Shaping a nanobody against ribosomal protein bL21

Our target is bL21, a protein of the large subunit of the bacterial ribosome. The site is mostly beta strand, running through target residues G19, K20, G32, E34, K62, T64 to V66, K99, N101, T102 and E104, with M1, A18 and V31 in loops.

The target sequence is: MTKYALVETGGKQYKFEAGKTYKIEKIAAEVGAEVVFDKILSLHNEENADFGTPYIQKAKIKATIVEQFKDKKIKIIKFKRRKHHLKTQGHRQLLTKIKVNTIEVK

Our starting nanobody is: EVQLQASGGGLVQPGGSLRLSCAASGITSSRYLASWYRQAPGKQREVVATITSGGSTSYQDSVEGRFTISRDMAKNTVYLQMNSLKPEDTAVYFCNALVFGSGVREYWGQGTQVTVSS

Structure prediction before any mutation:
Amino acid sequence: MTKYALVETGGKQYKFEAGKTYKIEKIAAEVGAEVVFDKILSLHNEENADFGTPYIQKAKIKATIVEQFKDKKIKIIKFKRRKHHLKTQGHRQLLTKIKVNTIEVK
Amino acid sequence: EVQLQASGGGLVQPGGSLRLSCAASGITSSRYLASWYRQAPGKQREVVATITSGGSTSYQDSVEGRFTISRDMAKNTVYLQMNSLKPEDTAVYFCNALVFGSGVREYWGQGTQVTVSS
Repeated sequence: MTKYALVETGGKQYKFEAGKTYKIEKIAAEVGAEVVFDKILSLHNEENADFGTPYIQKAKIKATIVEQFKDKKIKIIKFKRRKHHLKTQGHRQLLTKIKVNTIEVK
Repeated sequence: EVQLQASGGGLVQPGGSLRLSCAASGITSSRYLASWYRQAPGKQREVVATITSGGSTSYQDSVEGRFTISRDMAKNTVYLQMNSLKPEDTAVYFCNALVFGSGVREYWGQGTQVTVSS
């Protein structure tokens, strides 16, 4: 039985376990919608790991969007070329909270 | 205010069937994700079936084709029909709900024991 999967989404890699929640890069979908991840780099169980080349063909992960939100404000400092002008801008990372429903391996 | 009551467990022979029920009170809409989890002795709790707000279902590979999750919106009850039961299905089964609203909230029911033995 698969314990966890390494999954690529939004240009990042995540360690997903079925039944757990994760904050990931924004996915544009309504809360309650199902999403499917098929870019699975590897599958791990207690004894073995299967690795893709680069992706595992026989697996998919179903998850549900549970929350859409903005995370912590990131302070960005700009430096102007002519003079030492320090500008501070607020920047918010858009995030999506998901629940991984299942890791399916065929 | 949301309460989940799981029931329907018992002792059954291999190849038998059971139907688990998870009655919910305090849920006023169809905006929830319902799941059944199980925990066998000495093992971690694992999700076995999920039904989304839209009615889409998903299953752990080891139970797919044997278990069916469903719900009755009028009774606010989620079911797990378990067919072709095997000794490895022996566990305490828990229902879980993620309720969507002004935020997301998670609720757990008390467990119901399922034992599959000759």

Residues are numbered sequentially along each chain, without an antibody numbering scheme. Every structure and outcome here is computed, and none is measured. Each variant makes one substitution in the binder and is compared with the best design so far.

We begin with F100→K in CDR3, where the phenylalanine rests against target V31, G32 and V66. The variant ranks far lower. It has no reliable modelled placement, so we cannot read its contacts, but a charged amine is probably a poor partner for this greasy patch.

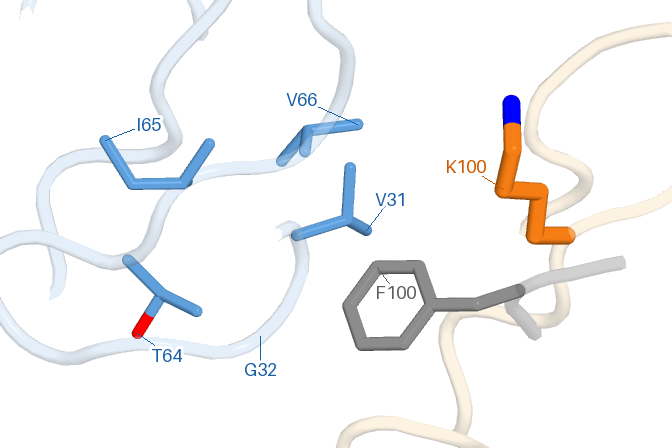
F100→K near target V31, G32 and V66, with the old side chain gray, the new one orange and target residues blue. Here and below, any dashes link polar atoms that lie close in one sampled model; the text follows the consensus of the predictions, so the two can differ.

In CDR1, S35 forms a hydrogen bond with target K99, and we try S35→R. The result is a large predicted loss, again without a trustworthy arrangement of the complex. Arginine would bring both bulk and positive charge up against a lysine, and either could be the trouble.

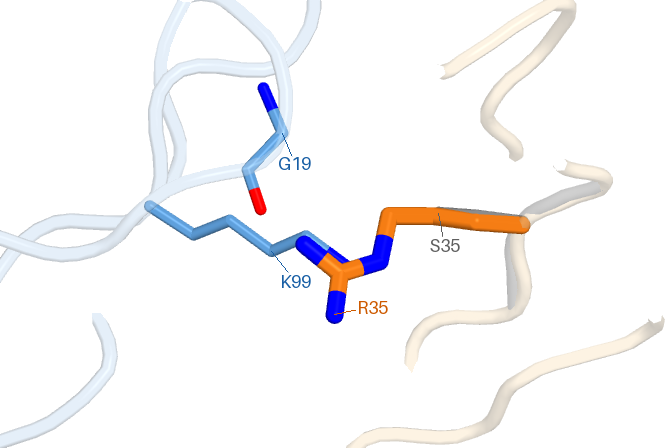
S35→R, overlaid on the earlier design's pose, with target G19 and K99.

F100→H puts a different ring where phenylalanine meets target V31, G32 and V66. This is computed to be strongly unfavorable, and the binder's position is uncertain. Taken with the lysine result, it suggests that the patch wants a nonpolar surface, which the smaller, polar imidazole supplies poorly.

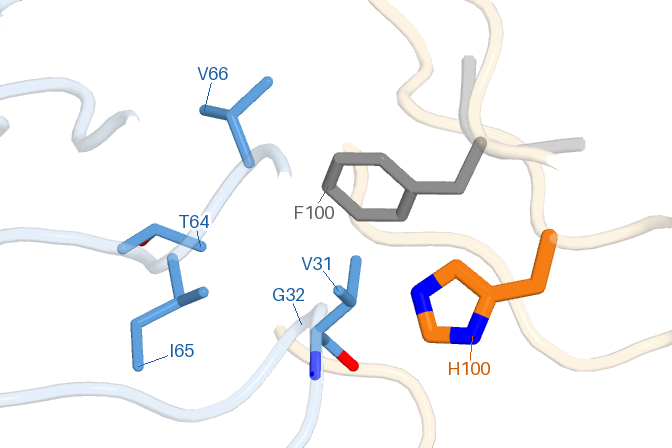
F100→H beside target V31, G32 and V66.

Over in CDR2, S58 touches target T102, and the substitution is S58→H. It ranks higher and becomes the best design so far. Histidine keeps that contact, adds target K62 and N101, and hydrogen bonds to target E34, although binder T50 loses touch with N101. The longer side chain seems to span strands that serine cannot reach.

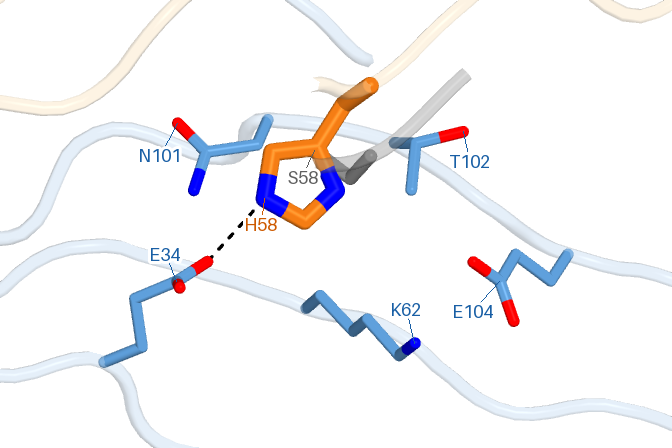
S58→H among target E34, K62, N101 and T102.

S35→T adds a methyl group to the serine that bonds with target K99. It is predicted to be damaging. Threonine makes the same hydrogen bond, so the contacts do not explain the loss. A branched side chain may simply fit less comfortably here.

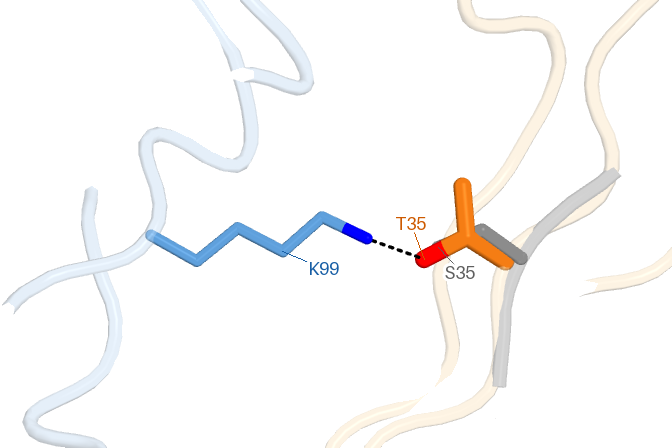
S35→T next to target K99.

Nearby in CDR1, L33 lies against target T64 and K99. With L33→Q we get a predicted gain, and we carry it forward. Glutamine still touches T64 and now hydrogen bonds to both T64 and target N101, so an amide appears to suit these polar neighbors better than leucine does. Elsewhere, binder E106 gains a salt bridge to K99 and H58 settles against target E34, while S35 loses its bond to K99 and F100 its contact with target V66.

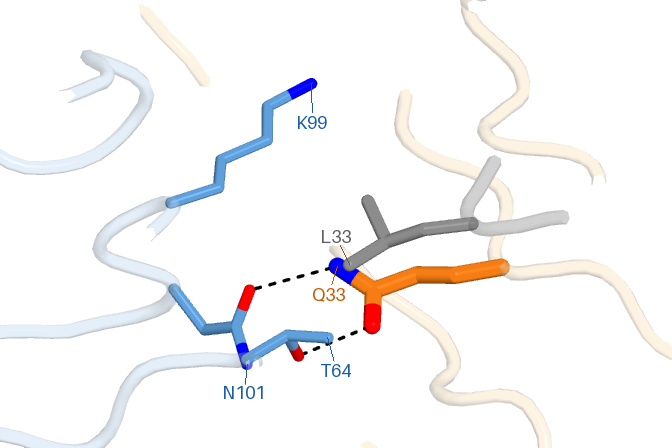
L33→Q with target T64, K99 and N101.

Binder H58 now bonds to target E34 and lies against K62, N101 and T102. H58→Y is predicted to be tolerated, ranking about level, so histidine stays. Tyrosine reproduces all those contacts, its hydroxyl presumably standing in for a ring nitrogen. Binder T52 and S56 also pick up hydrogen bonds to E34, without a net benefit.

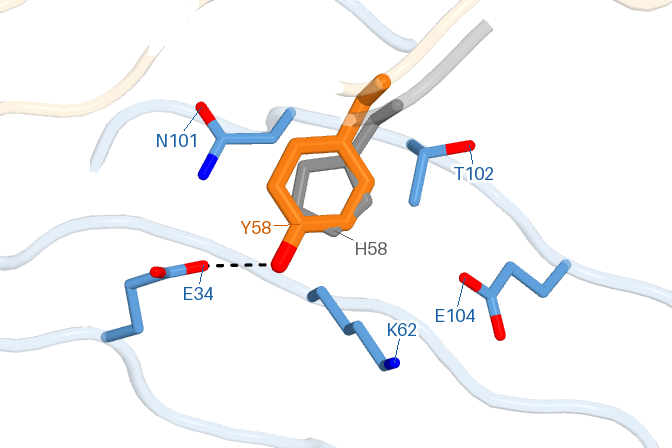
H58→Y facing target E34, K62, N101 and T102.

At the base of CDR3, N96 hydrogen bonds to target K99. N96→W ranks much lower. Tryptophan touches the lysine but makes no bond, and the binder also loses its L98 contact and E106 salt bridge with K99, along with some H58 contact with target E34. The large ring probably crowds out the lysine's other partners.

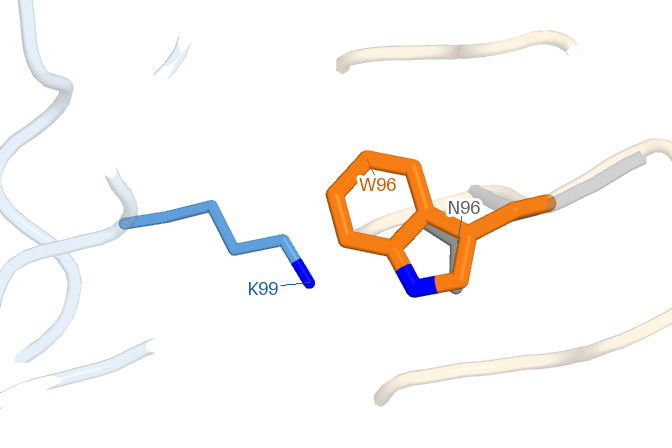
N96→W alongside target K99.

H58→F replaces the histidine bonded to target E34 with a plain hydrocarbon ring. The computed effect is unfavorable. Phenylalanine still covers target K62, N101 and T102 but no longer engages E34, and the E106 salt bridge disappears. Binder T52 and S56 bond to E34 just as they do with tyrosine, which points to the missing hydroxyl as the important difference.

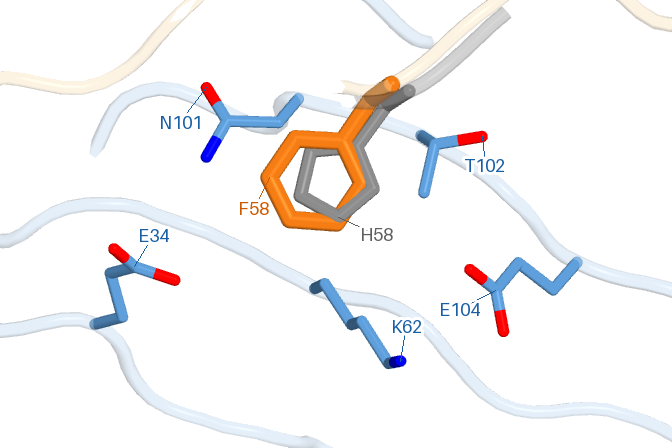
H58→F with target E34, K62, N101 and T102.

With H58→N, a small amide takes the place of the ring that spans target E34, K62, N101 and T102. The ranking is essentially unchanged, and we keep histidine. Asparagine preserves the E34 bond and touches the other three, while binder Y59 and D61 add hydrogen bonds to target T102 and the V105 backbone. Apparently a ring is optional if a neutral donor reaches E34.

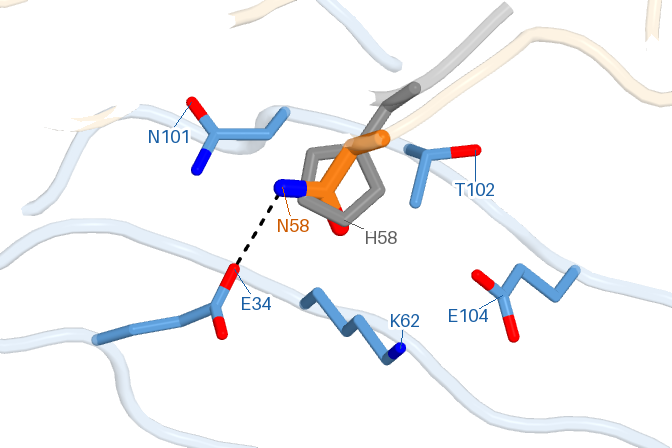
H58→N amid target E34, K62, N101 and T102.

Binder Q33 bonds to target T64 and N101, and Q33→S shortens it. We see a predicted loss. Serine makes no lasting contact with the target, so polarity seems to help here only when the side chain is long enough to deliver it.

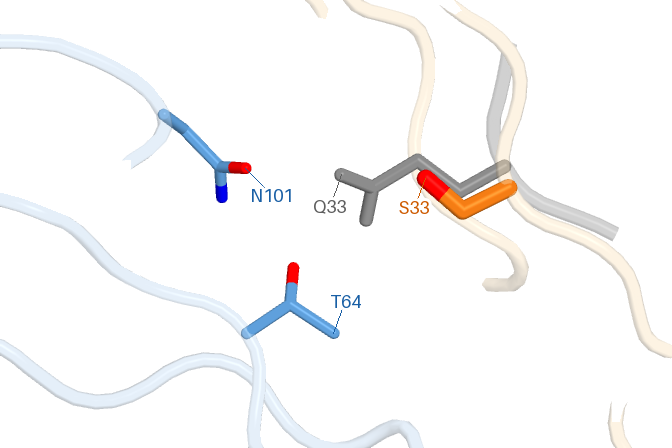
Q33→S opposite target T64 and N101.

In CDR3, E106→W replaces the glutamate that forms a salt bridge with target K99. It is predicted to be severely damaging, and no dependable complex emerges. Tryptophan removes the countercharge and adds bulk, and we cannot separate those effects.

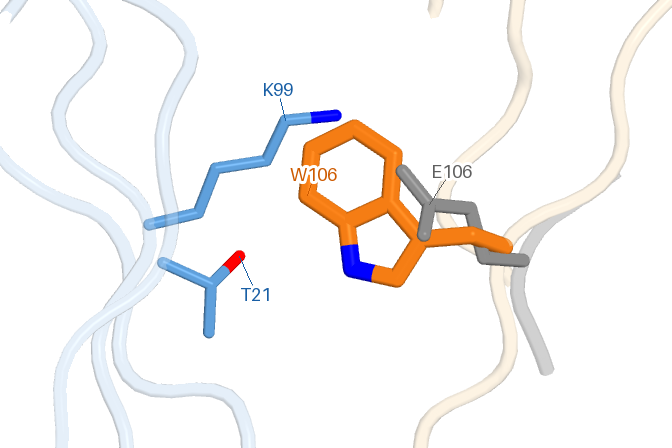
E106→W, superimposed on the earlier design's pose, with target T21 and K99.

Binder T52 in CDR2 only grazes target E34, T64 and N101. The variant T52→D ranks far lower. Its carboxylate sits close to that of E34, so repulsion is a likely contributor, and both the E106 salt bridge and some H58 contact with E34 are lost. Even a position with little contact can constrain the design.

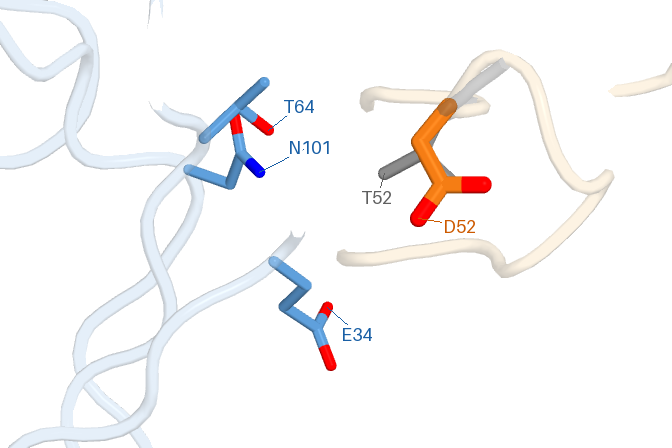
T52→D near target E34, T64 and N101.

Q33→F trades the amide bonded to target T64 and N101 for an aromatic ring. Here the predicted loss is large, and the binder's placement is unresolved. Phenylalanine cannot make either hydrogen bond, and it may be too broad for a space that accepts leucine and glutamine.

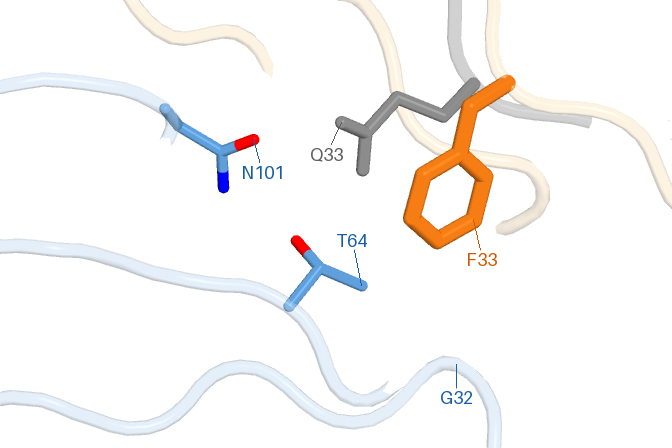
Q33→F with target G32, T64 and N101.

H58→R puts a full positive charge where histidine bonds to target E34 and touches K62. It ranks lower. Arginine does form a salt bridge with E34 and keeps the contacts with target K62, N101 and T102, but its charge lies close to that lysine. The repulsion plausibly outweighs the attraction.

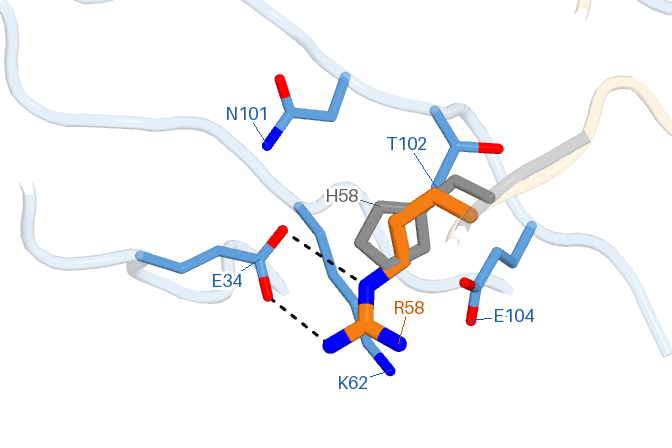
H58→R among target E34, K62, N101 and T102.

Back in CDR3, V104 leans on target V66. V104→T is predicted to be advantageous and joins the best design so far. Threonine has nearly the shape of valine and retains the contact, while adding a hydrogen bond to the V66 backbone. Binder S53 also gains a bond to the backbone of target G32. The benefit likely comes from satisfying exposed backbone groups without giving up the fit.

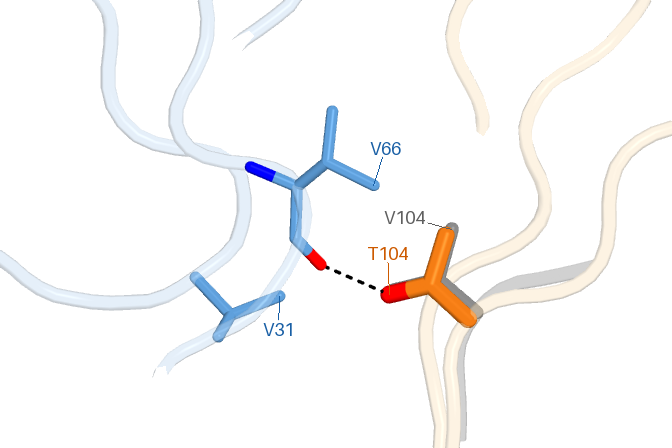
V104→T beside target V31 and V66.

H58→K swaps the ring lying against target E34 and K62 for a flexible amine. This is computed to be highly unfavorable, with no credible binding geometry to inspect. As with arginine, positive charge beside K62 is a plausible cause, though we cannot tell why lysine's penalty is so large.

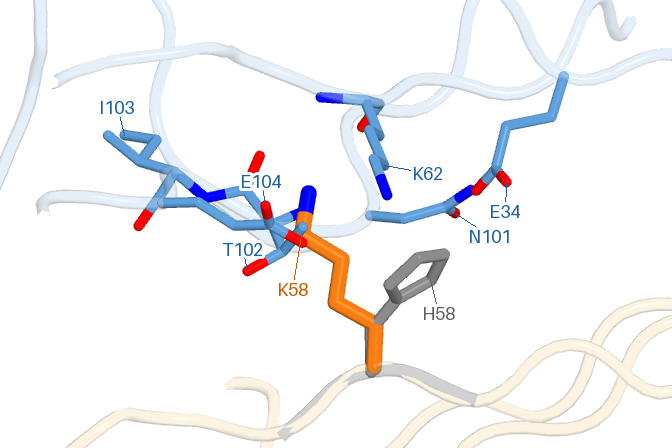
H58→K, laid onto the earlier design's pose, with target E34, K62, N101 and T102.

T52→N changes the threonine that brushes target E34, T64 and N101. The variant ranks lower. Asparagine only skims E34, and although binder T50 regains target N101, S53 loses its backbone bond and H58 some contact with E34. Since this neutral residue also falls short, the shape of threonine may matter as well as its lack of charge.

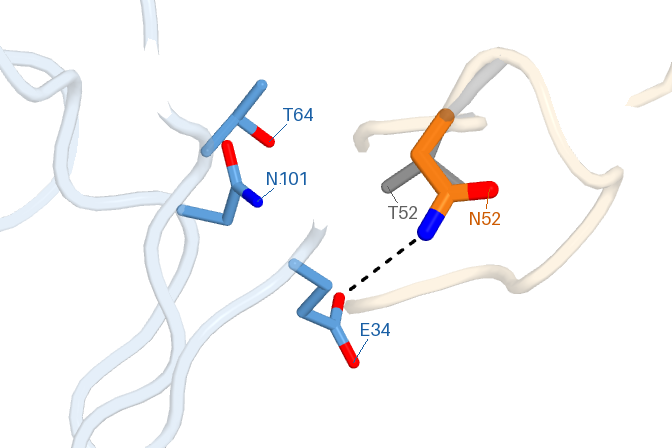
T52→N close to target E34, T64 and N101.

N96→E offers an acid in place of the amide that bonds to target K99. It is predicted to be tolerated, with no real change in rank, so asparagine remains. The hydrogen bond becomes a salt bridge. Perhaps a second countercharge adds little when binder E106 already pairs with this lysine.

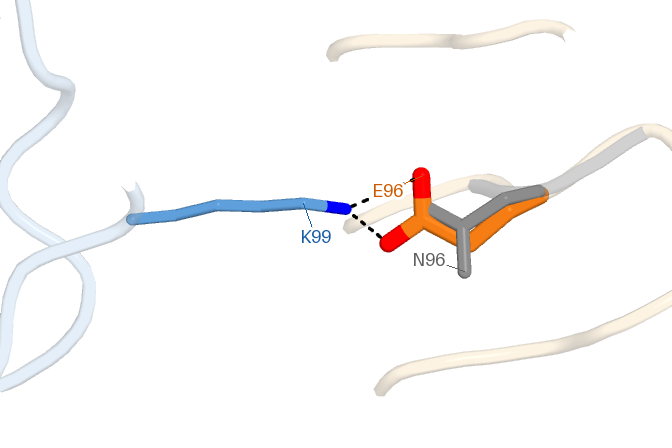
N96→E next to target K99.

The best design overall carries S58→H, L33→Q and V104→T. It ranks far higher than the start and has a confidently predicted interface.

Its sequence is: EVQLQASGGGLVQPGGSLRLSCAASGITSSRYQASWYRQAPGKQREVVATITSGGSTHYQDSVEGRFTISRDMAKNTVYLQMNSLKPEDTAVYFCNALVFGSGTREYWGQGTQVTVSS

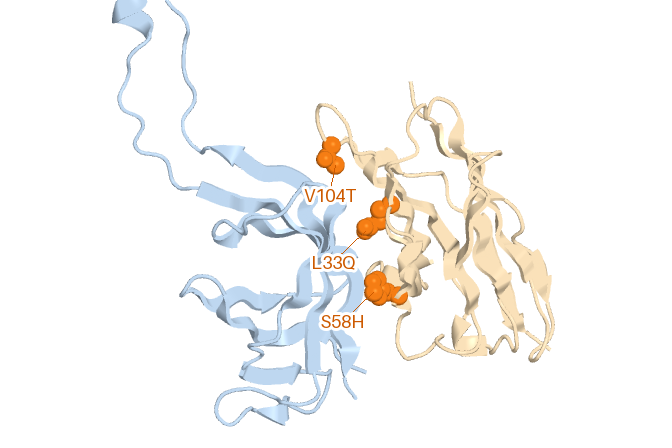
The whole final complex, with the target pale blue, the binder pale orange and the side chains that differ from the start as orange spheres.

So what does this target want? The predictions favor neutral hydrogen bonding groups with the right reach: glutamine at binder position 33 for target T64 and N101, histidine, tyrosine or asparagine at 58 for target E34, and threonine at 104 for the target's V66 backbone. They favor a nonpolar ring at binder position 100, over target V31 and G32. Around target K99, they favor glutamate at binder position 106 and asparagine or glutamate at 96. Binder Y37 and L98 also meet that lysine, and R31, V47, S53 and Q60 complete the modelled interface, though no variant tests these.

The predictions argue against positive charge at binder positions 35, 58 and 100, negative charge at 52, and bulky rings at 33, 96 and 106. Serine at 35 and threonine at 52 are best left alone on this evidence. With acidic and basic target residues so close together, the calculations favor a well placed neutral group over a new charge.